# Reading a minibinder interface on a Bifidobacterium single-stranded DNA-binding protein

The starting design is a 94-residue minibinder that lays one strand along the edge of a β-sheet in its target, a single-stranded DNA-binding protein from Bifidobacterium, and rests two helices against the sheet's face. Every structure and binding verdict here comes from computation rather than measurement.

Target sequence: MKNTVWLHGTLAQDPRYAGAGAMRVATLSVSVPYPDGQEREPVPVQARARHCDYLQREQPLKGDEIMLRGRVGRSQNGESVVIASAIALHPSTEQRRES

Starting binder: EEEIEELDEEIDELLELVEENDDAGDEIRDLALNLIEDVQEIRKAIERNEDDDEFEVIIRNGNGTRVVFSSPRSMRRAIREMRFMLRRLIRFLR

Co-folded model of the target and the binder:
Amino acid sequence: MKNTVWLHGTLAQDPRYAGAGAMRVATLSVSVPYPDGQEREPVPVQARARHCDYLQREQPLKGDEIMLRGRVGRSQNGESVVIASAIALHPSTEQRRES
Amino acid sequence: EEEIEELDEEIDELLELVEENDDAGDEIRDLALNLIEDVQEIRKAIERNEDDDEFEVIIRNGNGTRVVFSSPRSMRRAIREMRFMLRRLIRFLR
């Protein structure tokens, strides 16, 4: 098991969506607070293809709880980013969207 | 060791919830199964008592811990952090 990332936190900002077809991507910023209350920089995450579709369908917002598995990769501008391979929102987020 | 038995019970509970809950979202199911699979892979590495440069896992959760693994001690720490996520997913599926 190499280059594996597990994140559990909240969205630091609303997701941003770009691209189309095979190139469609959602860009996320995940805040993972430390137990001592010290803030750390949010973790940049990309959700591609079907994971982008999931996020576009559920339309989460800043502050929503998220959990994901991914790997460290590179964004199109060469910066490190976590590329999600599995991703899920808190069920209460989904319930809010349905109402 | 006590943690191993508790982990087995938590894995069994999560698997049962994943299999029995037809209304749960596919994404939560997929994430739960990935977590179980990764936990079981780390457990197998711990049982072999091997230092393995191929284990590089970063975990960030409510405890705010980033963990990079190359030793059984680090892998046990990872399992404790992953149990927190396991328990959270169990609550998601209830």
């Amino acid at each position: 098991m190499k280059n594996t990332v597990w994140l559990h936190g909240t969205l630091a900002q609303d997701p941003r969506y770009a691209g189309a077809g095979a190139m469609r991507v959602a860009t996320l910023s995940v805040s993972v607070p430390y137990p001592d209350g010290q803030e750390r920089e949010p973790v940049p995450v990309q959700a591609r293809a079907r994971h982008c579709d999931y996020l576009q369908r559920e339309q989460p917002l800043k502050g929503d709880e998220i959990m994901l598995r991914g790997r460290v990769g590179r964004s199109q501008n060469g910066e490190s980013v976590v590329i999600a391979s599995a991703i899920a929102l808190h069920p209460s987020t989904e319930q809010r969207r349905e109402s | 060791e006590e943690e191993i038995e508790e982990l087995d019970e938590e894995i069994d509970e999560l698997l049962e919830l994943v299999e029995e809950n037809d209304d749960a979202g596919d994404e939560i199911r997929d994430l739960a199964l990935n977590l179980i699979e990764d936990v079981q892979e780390i457990r197998k590495a711990i049982e072999r008592n091997e230092d393995d440069d191929e284990f590089e896992v970063i975990i960030r959760n409510g405890n705010g811990t980033r963990v990079v693994f190359s030793s059984p001690r680090s892998m046990r720490r990872a399992i404790r952090e992953m149990r927190f996520m396991l328990r959270r997913l169990i609550r998601f599926l209830r």

The binder's Glu56, Ile58 and Arg60 pair through their backbones with the target's N-terminal stretch, from Met1 to His8. Binder helix 2 puts Leu31, Asn34, Leu35 and Asp38 around target Trp6, while helix 3 runs past target Trp6, His8 and Met67 toward Pro91. Each candidate is made from the best design so far, which I'll call the baseline, and judged against it.

## The helices over the sheet

The first candidate combines Leu35 to Gln with Met85 to Thr, and the prediction flags a large affinity loss. In the baseline, both residues lie against target Trp6, and Met85 also reaches target His8 and Met67. The variant cannot be placed reliably, so it has no contacts to inspect. Polar groups probably suit this greasy patch poorly, though the blame can't be divided between the mutations.

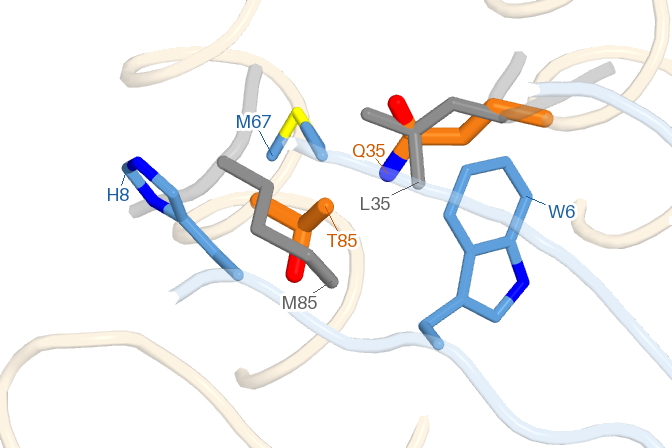
Leu35 to Gln and Met85 to Thr, with old side chains in gray, new ones in orange, and target Trp6, His8 and Met67 in blue. The close-ups each come from a single predicted structure, whose polar contacts are dashed; some don't hold up in repeat predictions, and the text doesn't count them.

With Phe92 to Trp, near the end of helix 3, interaction with the target is predicted to be favored. Phenylalanine rests on target Glu65, His90 and Pro91. Tryptophan keeps those neighbors, extends to target Met67, Ala88 and Leu89, and hydrogen bonds to Glu65. The larger ring and its NH donor plausibly suit a site that mixes nonpolar surface with a carboxylate. Trp92 joins the baseline.

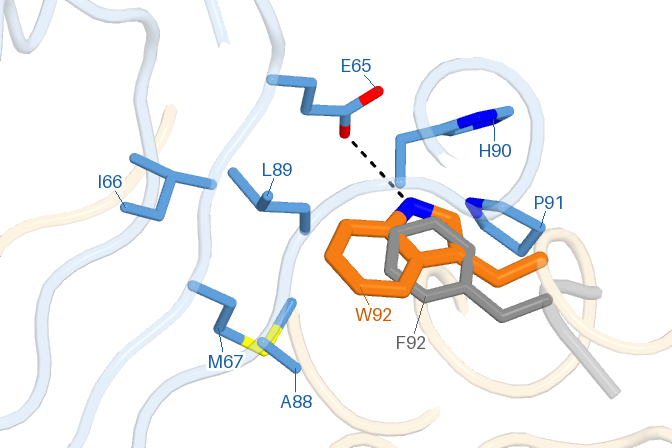
Phe92 to Trp among target Glu65, Met67, Ala88, Leu89, His90 and Pro91.

## The strand and the loop leading into it

Glu54 to Asp is computed to be neutral for binding. This loop residue only grazes target Met1 and Lys2 in either form, so shortening it while keeping the charge presumably disturbs little.

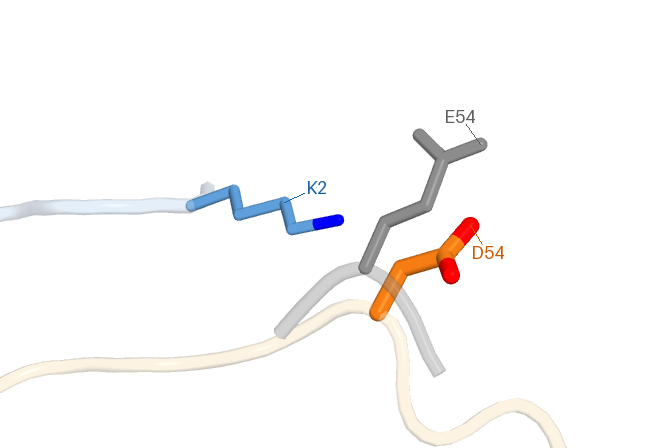
Glu54 to Asp near target Lys2.

Under Ile59 to Val, the modelled interface becomes neither stronger nor weaker. This strand position still touches target Trp6 with one carbon fewer. Binder Met85 picks up target Leu7, while binder Val57 lets go of target Thr4. Either β-branched residue seems adequate, and the baseline keeps isoleucine.

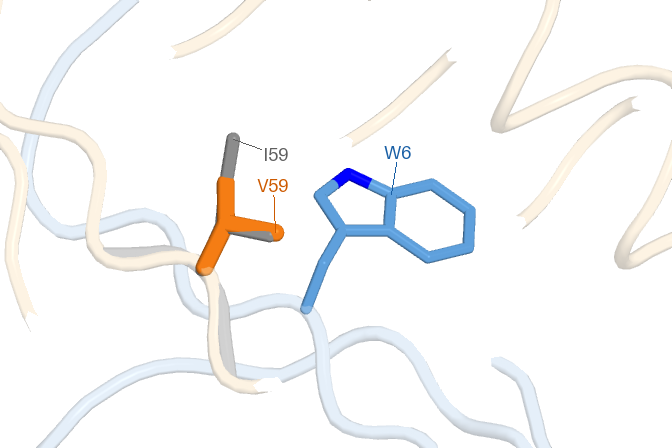
Ile59 to Val against target Trp6.

## Along helices 2 and 3

Relative to the baseline, Leu35 to Lys is expected to bind far worse. Leucine sits against target Trp6, whereas the lysine variant yields no trustworthy binding arrangement. This time position 35 changes alone, and the likely problem is the cost of burying a charge where a hydrocarbon meets the indole ring.

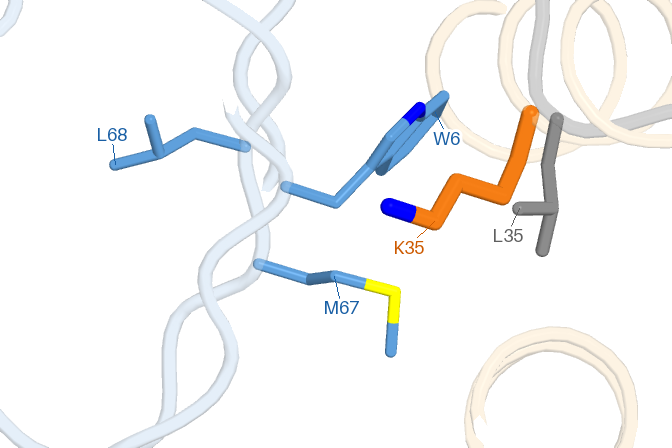
Leu35 to Lys, laid onto the earlier design's pose, beside target Trp6, Met67 and Leu68.

The binder bearing Asp30 to Glu and Glu41 to Lys, both on helix 2, is predicted to stick about as well as the baseline. Asp30 only skims target Ala86, while the longer glutamate settles against it and forms a salt bridge with target Arg50. Lys41, however, gives up the packing and hydrogen bond that Glu41 makes with target Met1. The effects may cancel, or both may be small. Neither mutation is kept.

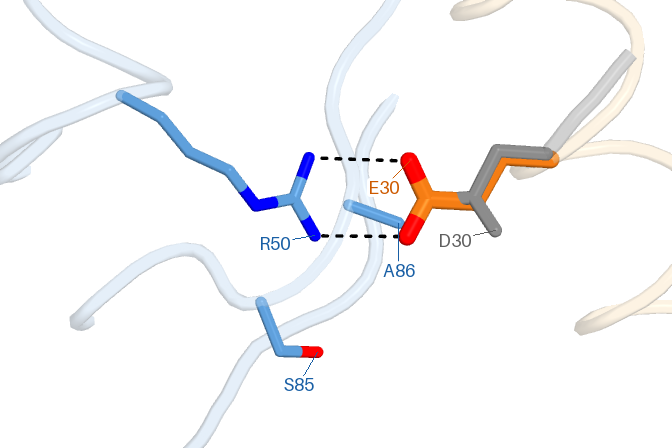
Asp30 to Glu with target Arg50, Ser85 and Ala86.

Met85 to Trp with Arg88 to Tyr, both on helix 3, is flagged for a predicted affinity loss. Trp85 keeps methionine's partners and adds target Leu7. Tyr88 stays on target His8 but loses arginine's contact with Met67 and its salt bridge to Glu65. Elsewhere, binder Leu31, Val57 and Ile59 come away from target Ala88, Met1 and Trp6, respectively. My inference is that the added ring bulk shifts the surrounding fit.

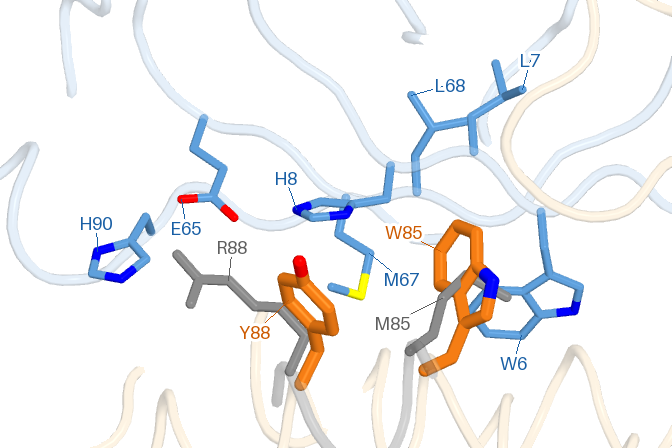
Met85 to Trp and Arg88 to Tyr around target Trp6, Leu7, His8, Glu65 and Met67.

## Around the target's N-terminal strand

When Arg60 to Ile is paired with Arg88 to Thr, the computed interaction is favored. Ile60 preserves the backbone hydrogen bonds to target Trp6 and His8, still meets Leu7 and Val32, and now reaches Val43. A nonpolar, strand-friendly residue is a reasonable match for those aliphatic neighbors.

Thr88 stays on target His8 and Met67 without the Glu65 salt bridge, so that bridge looks dispensable. Binder Trp92 adds target Ile66, although binder Ile59 loses target Trp6 and binder Met85 loses target His8. The credit belongs to the pair, and both mutations join Trp92 in the baseline.

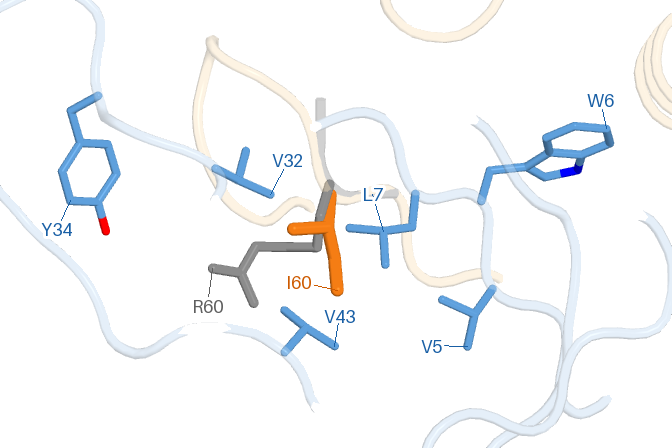
Arg60 to Ile near target Trp6, Leu7, Val32 and Val43.

Leu35 to Tyr with Glu54 to Gln is predicted to be unfavorable for binding. Tyr35 spreads from target Trp6 onto Met67, Leu68 and Arg69, and hydrogen bonds to the Leu68 backbone. Gln54 turns a glancing approach into backbone pairing with target Met1 and Lys2. However, binder Leu31 and Asn34 both lose target Trp6, and binder Thr88 loses target His8. Tyrosine may be winning its contacts by crowding out its neighbors, so always check what happens around a mutation.

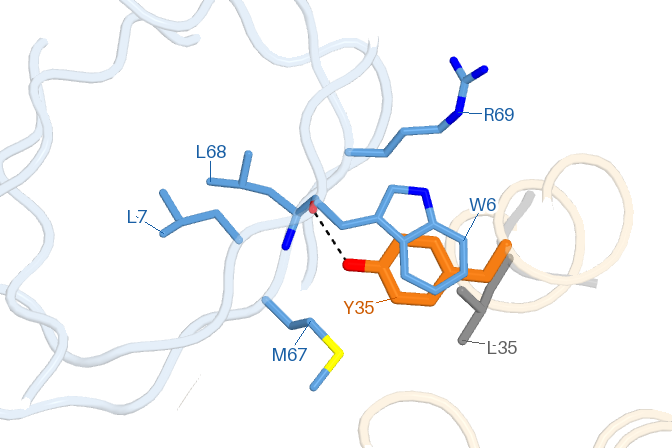
Leu35 to Tyr with target Trp6, Met67, Leu68 and Arg69.

Gly62 to Pro, in the loop after the strand, leaves the modelled interface about as strong as before. Glycine hovers near target Val32, Pro33 and Pro35, whereas proline leans on target His8. Binder Glu56 and Met85 gain target Lys2 and Leu7, respectively, but binder Ile60 loses target Val43. It looks like an even trade, and glycine stays.

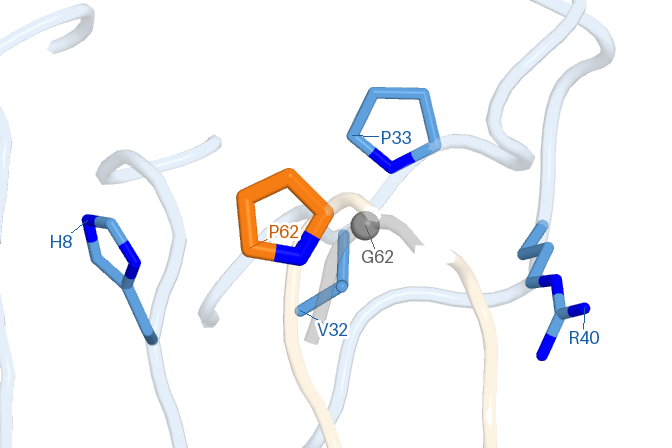
Gly62 to Pro beside target His8, Val32, Pro33 and Arg40.

Compared with the baseline, Gly25 to Ser plus Gly62 to Pro is expected to bind about the same. Proline again meets target His8, and binder Ile60 again loses target Val43. Loop position 25, which has no lasting partner as glycine, now hydrogen bonds to target Glu94. That acid also sits close to binder Glu27, and repulsion could offset the new bond. The baseline is unchanged.

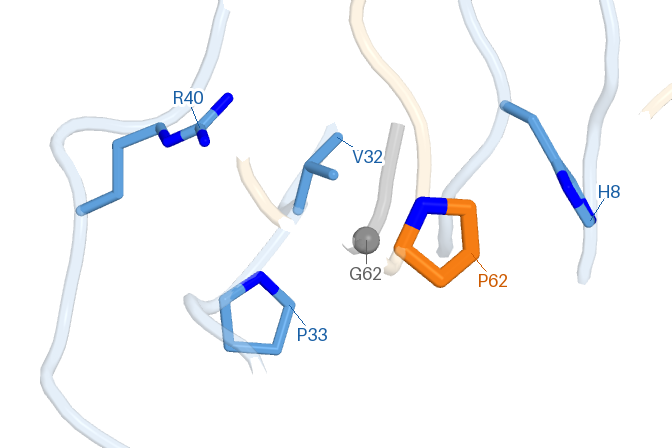
Gly62 to Pro in the double mutant, with target His8, Val32, Pro33 and Arg40.

## The contact face of helix 2

The candidate carrying Glu27 to Gln is predicted to hold the target about as well as the baseline. It keeps target Tyr54 and exchanges the salt bridge with target Arg57 for contact with Ala88 and a hydrogen bond to the Ile87 backbone. The charge appears optional, but the swap isn't carried forward.

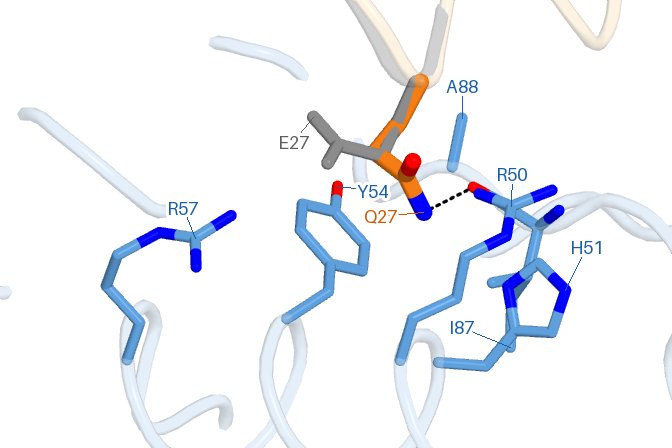
Glu27 to Gln among target Tyr54, Arg57, Ile87 and Ala88.

Leu31 to Lys raises a flag for a large loss of computed affinity. Leucine spans target Trp6, Met67, Leu68, Ala86 and Ala88. Lysine lies only along target Ala86, Ile87 and Ala88, leaving the larger hydrophobic residues behind. Binder Ile28 also loses target Ala88 and Pro91, and binder Thr88 loses target His8. The charged tip probably avoids burial and loosens the nearby packing.

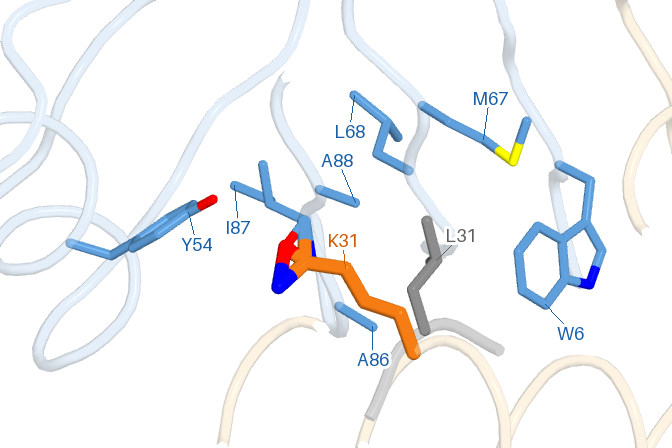
Leu31 to Lys with target Trp6, Met67, Leu68, Ala86, Ile87 and Ala88.

With Leu31 to Met and Ile42 to Trp together, the predicted interaction is strongly disfavored. Methionine retains all of leucine's partners and adds target Ile87, while Trp42 hardly reaches target Met1, which isoleucine sits against. Binder Ile28, Ile60 and Met82 lose target Ala88, Val43 and Trp6, respectively, though new contacts appear elsewhere. These shifts don't readily explain so large a drop, and neither mutation is tested alone.

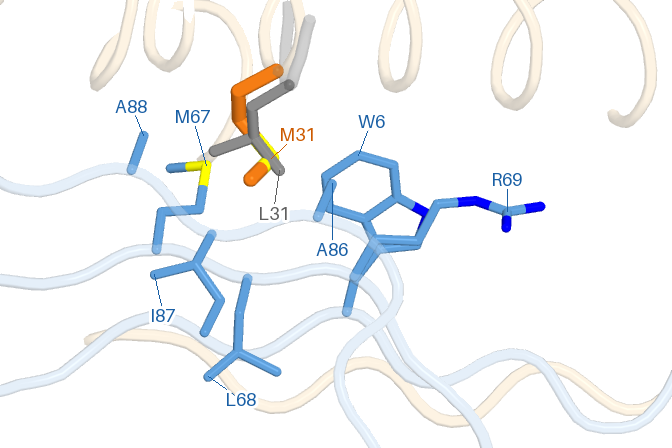
Leu31 to Met against target Trp6, Met67, Leu68, Ala86, Ile87 and Ala88.

Leu35 to Phe with Asp38 to Pro is computed to be highly unfavorable for binding. Phe35 still touches target Trp6. Asp38 lies against and hydrogen bonds to that same tryptophan, forms a salt bridge with target Arg69 and touches target Met1, whereas proline keeps only Met1. Binder Ile28 and Leu31 also lose target Ala88. Lacking a backbone NH, proline may distort the helix, though the bulkier phenylalanine could contribute too.

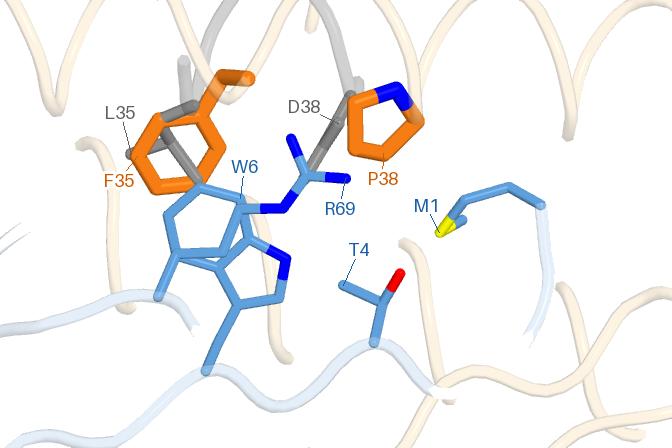
Leu35 to Phe and Asp38 to Pro near target Met1, Thr4, Trp6 and Arg69.

## Strand side chains and the rim

After Val57 to Ile, the interface is expected to be neither stronger nor weaker. Valine touches target Met1, and isoleucine extends to Thr4 and Trp6 as well. The extra contact brings no evident benefit, so valine stays.

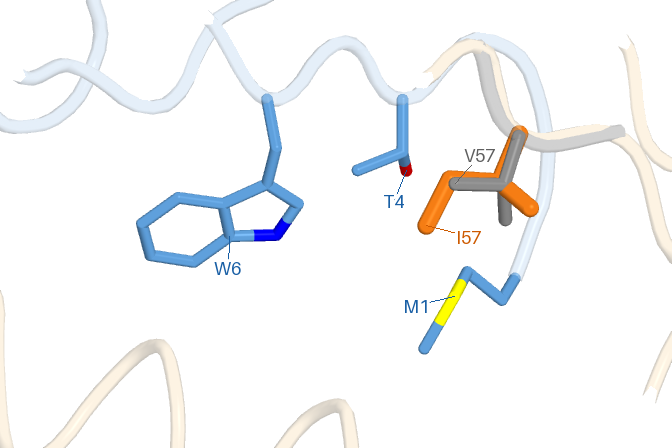
Val57 to Ile beside target Met1, Thr4 and Trp6.

Against the baseline, Ile58 to Arg is predicted to bind about equally. Both residues make backbone hydrogen bonds to target Thr4 and Trp6 and rest on target Val5. The position probably works mainly through its backbone, with arginine's aliphatic stem standing in for isoleucine. The baseline keeps Ile58.

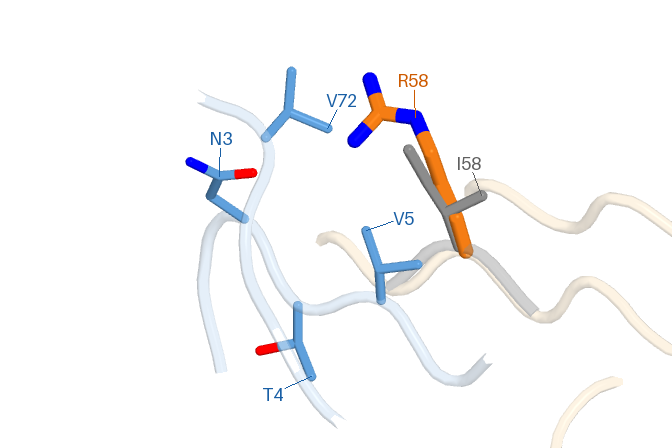
Ile58 to Arg with target Asn3, Thr4, Val5 and Val72.

The binder with Glu27 to Ala is modelled as sticking about as well as the baseline. Alanine drops the salt bridge to target Arg57, keeps Tyr54 and adds Ala88. Like glutamine, it suggests that the bridge is replaceable, and it isn't adopted either.

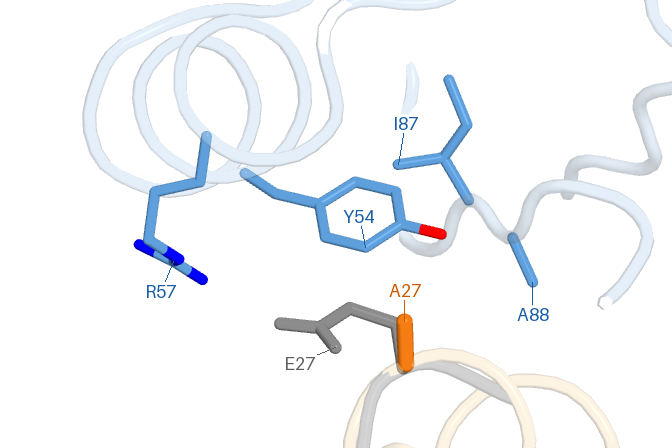
Glu27 to Ala near target Tyr54, Arg57, Ile87 and Ala88.

## The whole interface

The best design overall carries Arg60 to Ile, Arg88 to Thr and Phe92 to Trp. It is predicted to bind better than the starting design, and its interface is modelled with confidence.

Final binder: EEEIEELDEEIDELLELVEENDDAGDEIRDLALNLIEDVQEIRKAIERNEDDDEFEVIIINGNGTRVVFSSPRSMRRAIREMRFMLRTLIRWLR

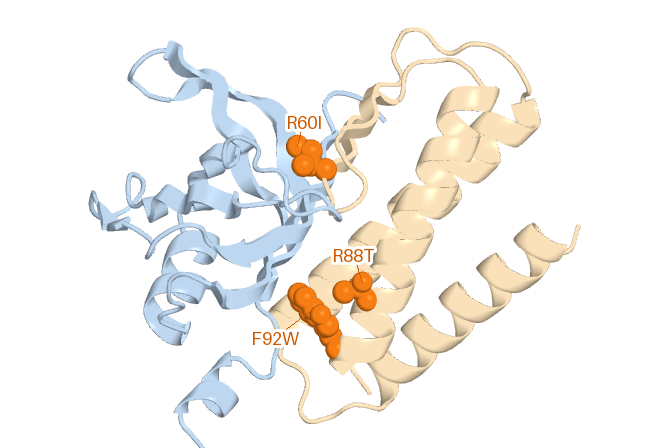
The final complex, with the target in pale blue, the binder in pale orange and side chains that differ from the start as orange spheres.

The predictions favor a binder that pairs with the target's N-terminal strand and covers target Trp6 and Met67 with well-fitted nonpolar side chains. On the binder, that means leucine at 31 and 35, methionine at 85, and aspartate at 38 to engage target Trp6 and Arg69. Tryptophan at binder position 92 is the one gain isolated by a single mutation, while isoleucine at 60 and threonine at 88 are favored as a pair.

Binder positions 56, 58 and 60 supply the backbone pairing. The substitutions tried at 27, 57, 58, 59 and 62 make little predicted difference, as does aspartate at 54. The clearest thing to avoid is lysine at 31 or 35. On the less direct evidence of paired mutations, the predictions also argue against polar or aromatic replacements at 35 and 85, proline at 38, and methionine at 31 combined with tryptophan at 42.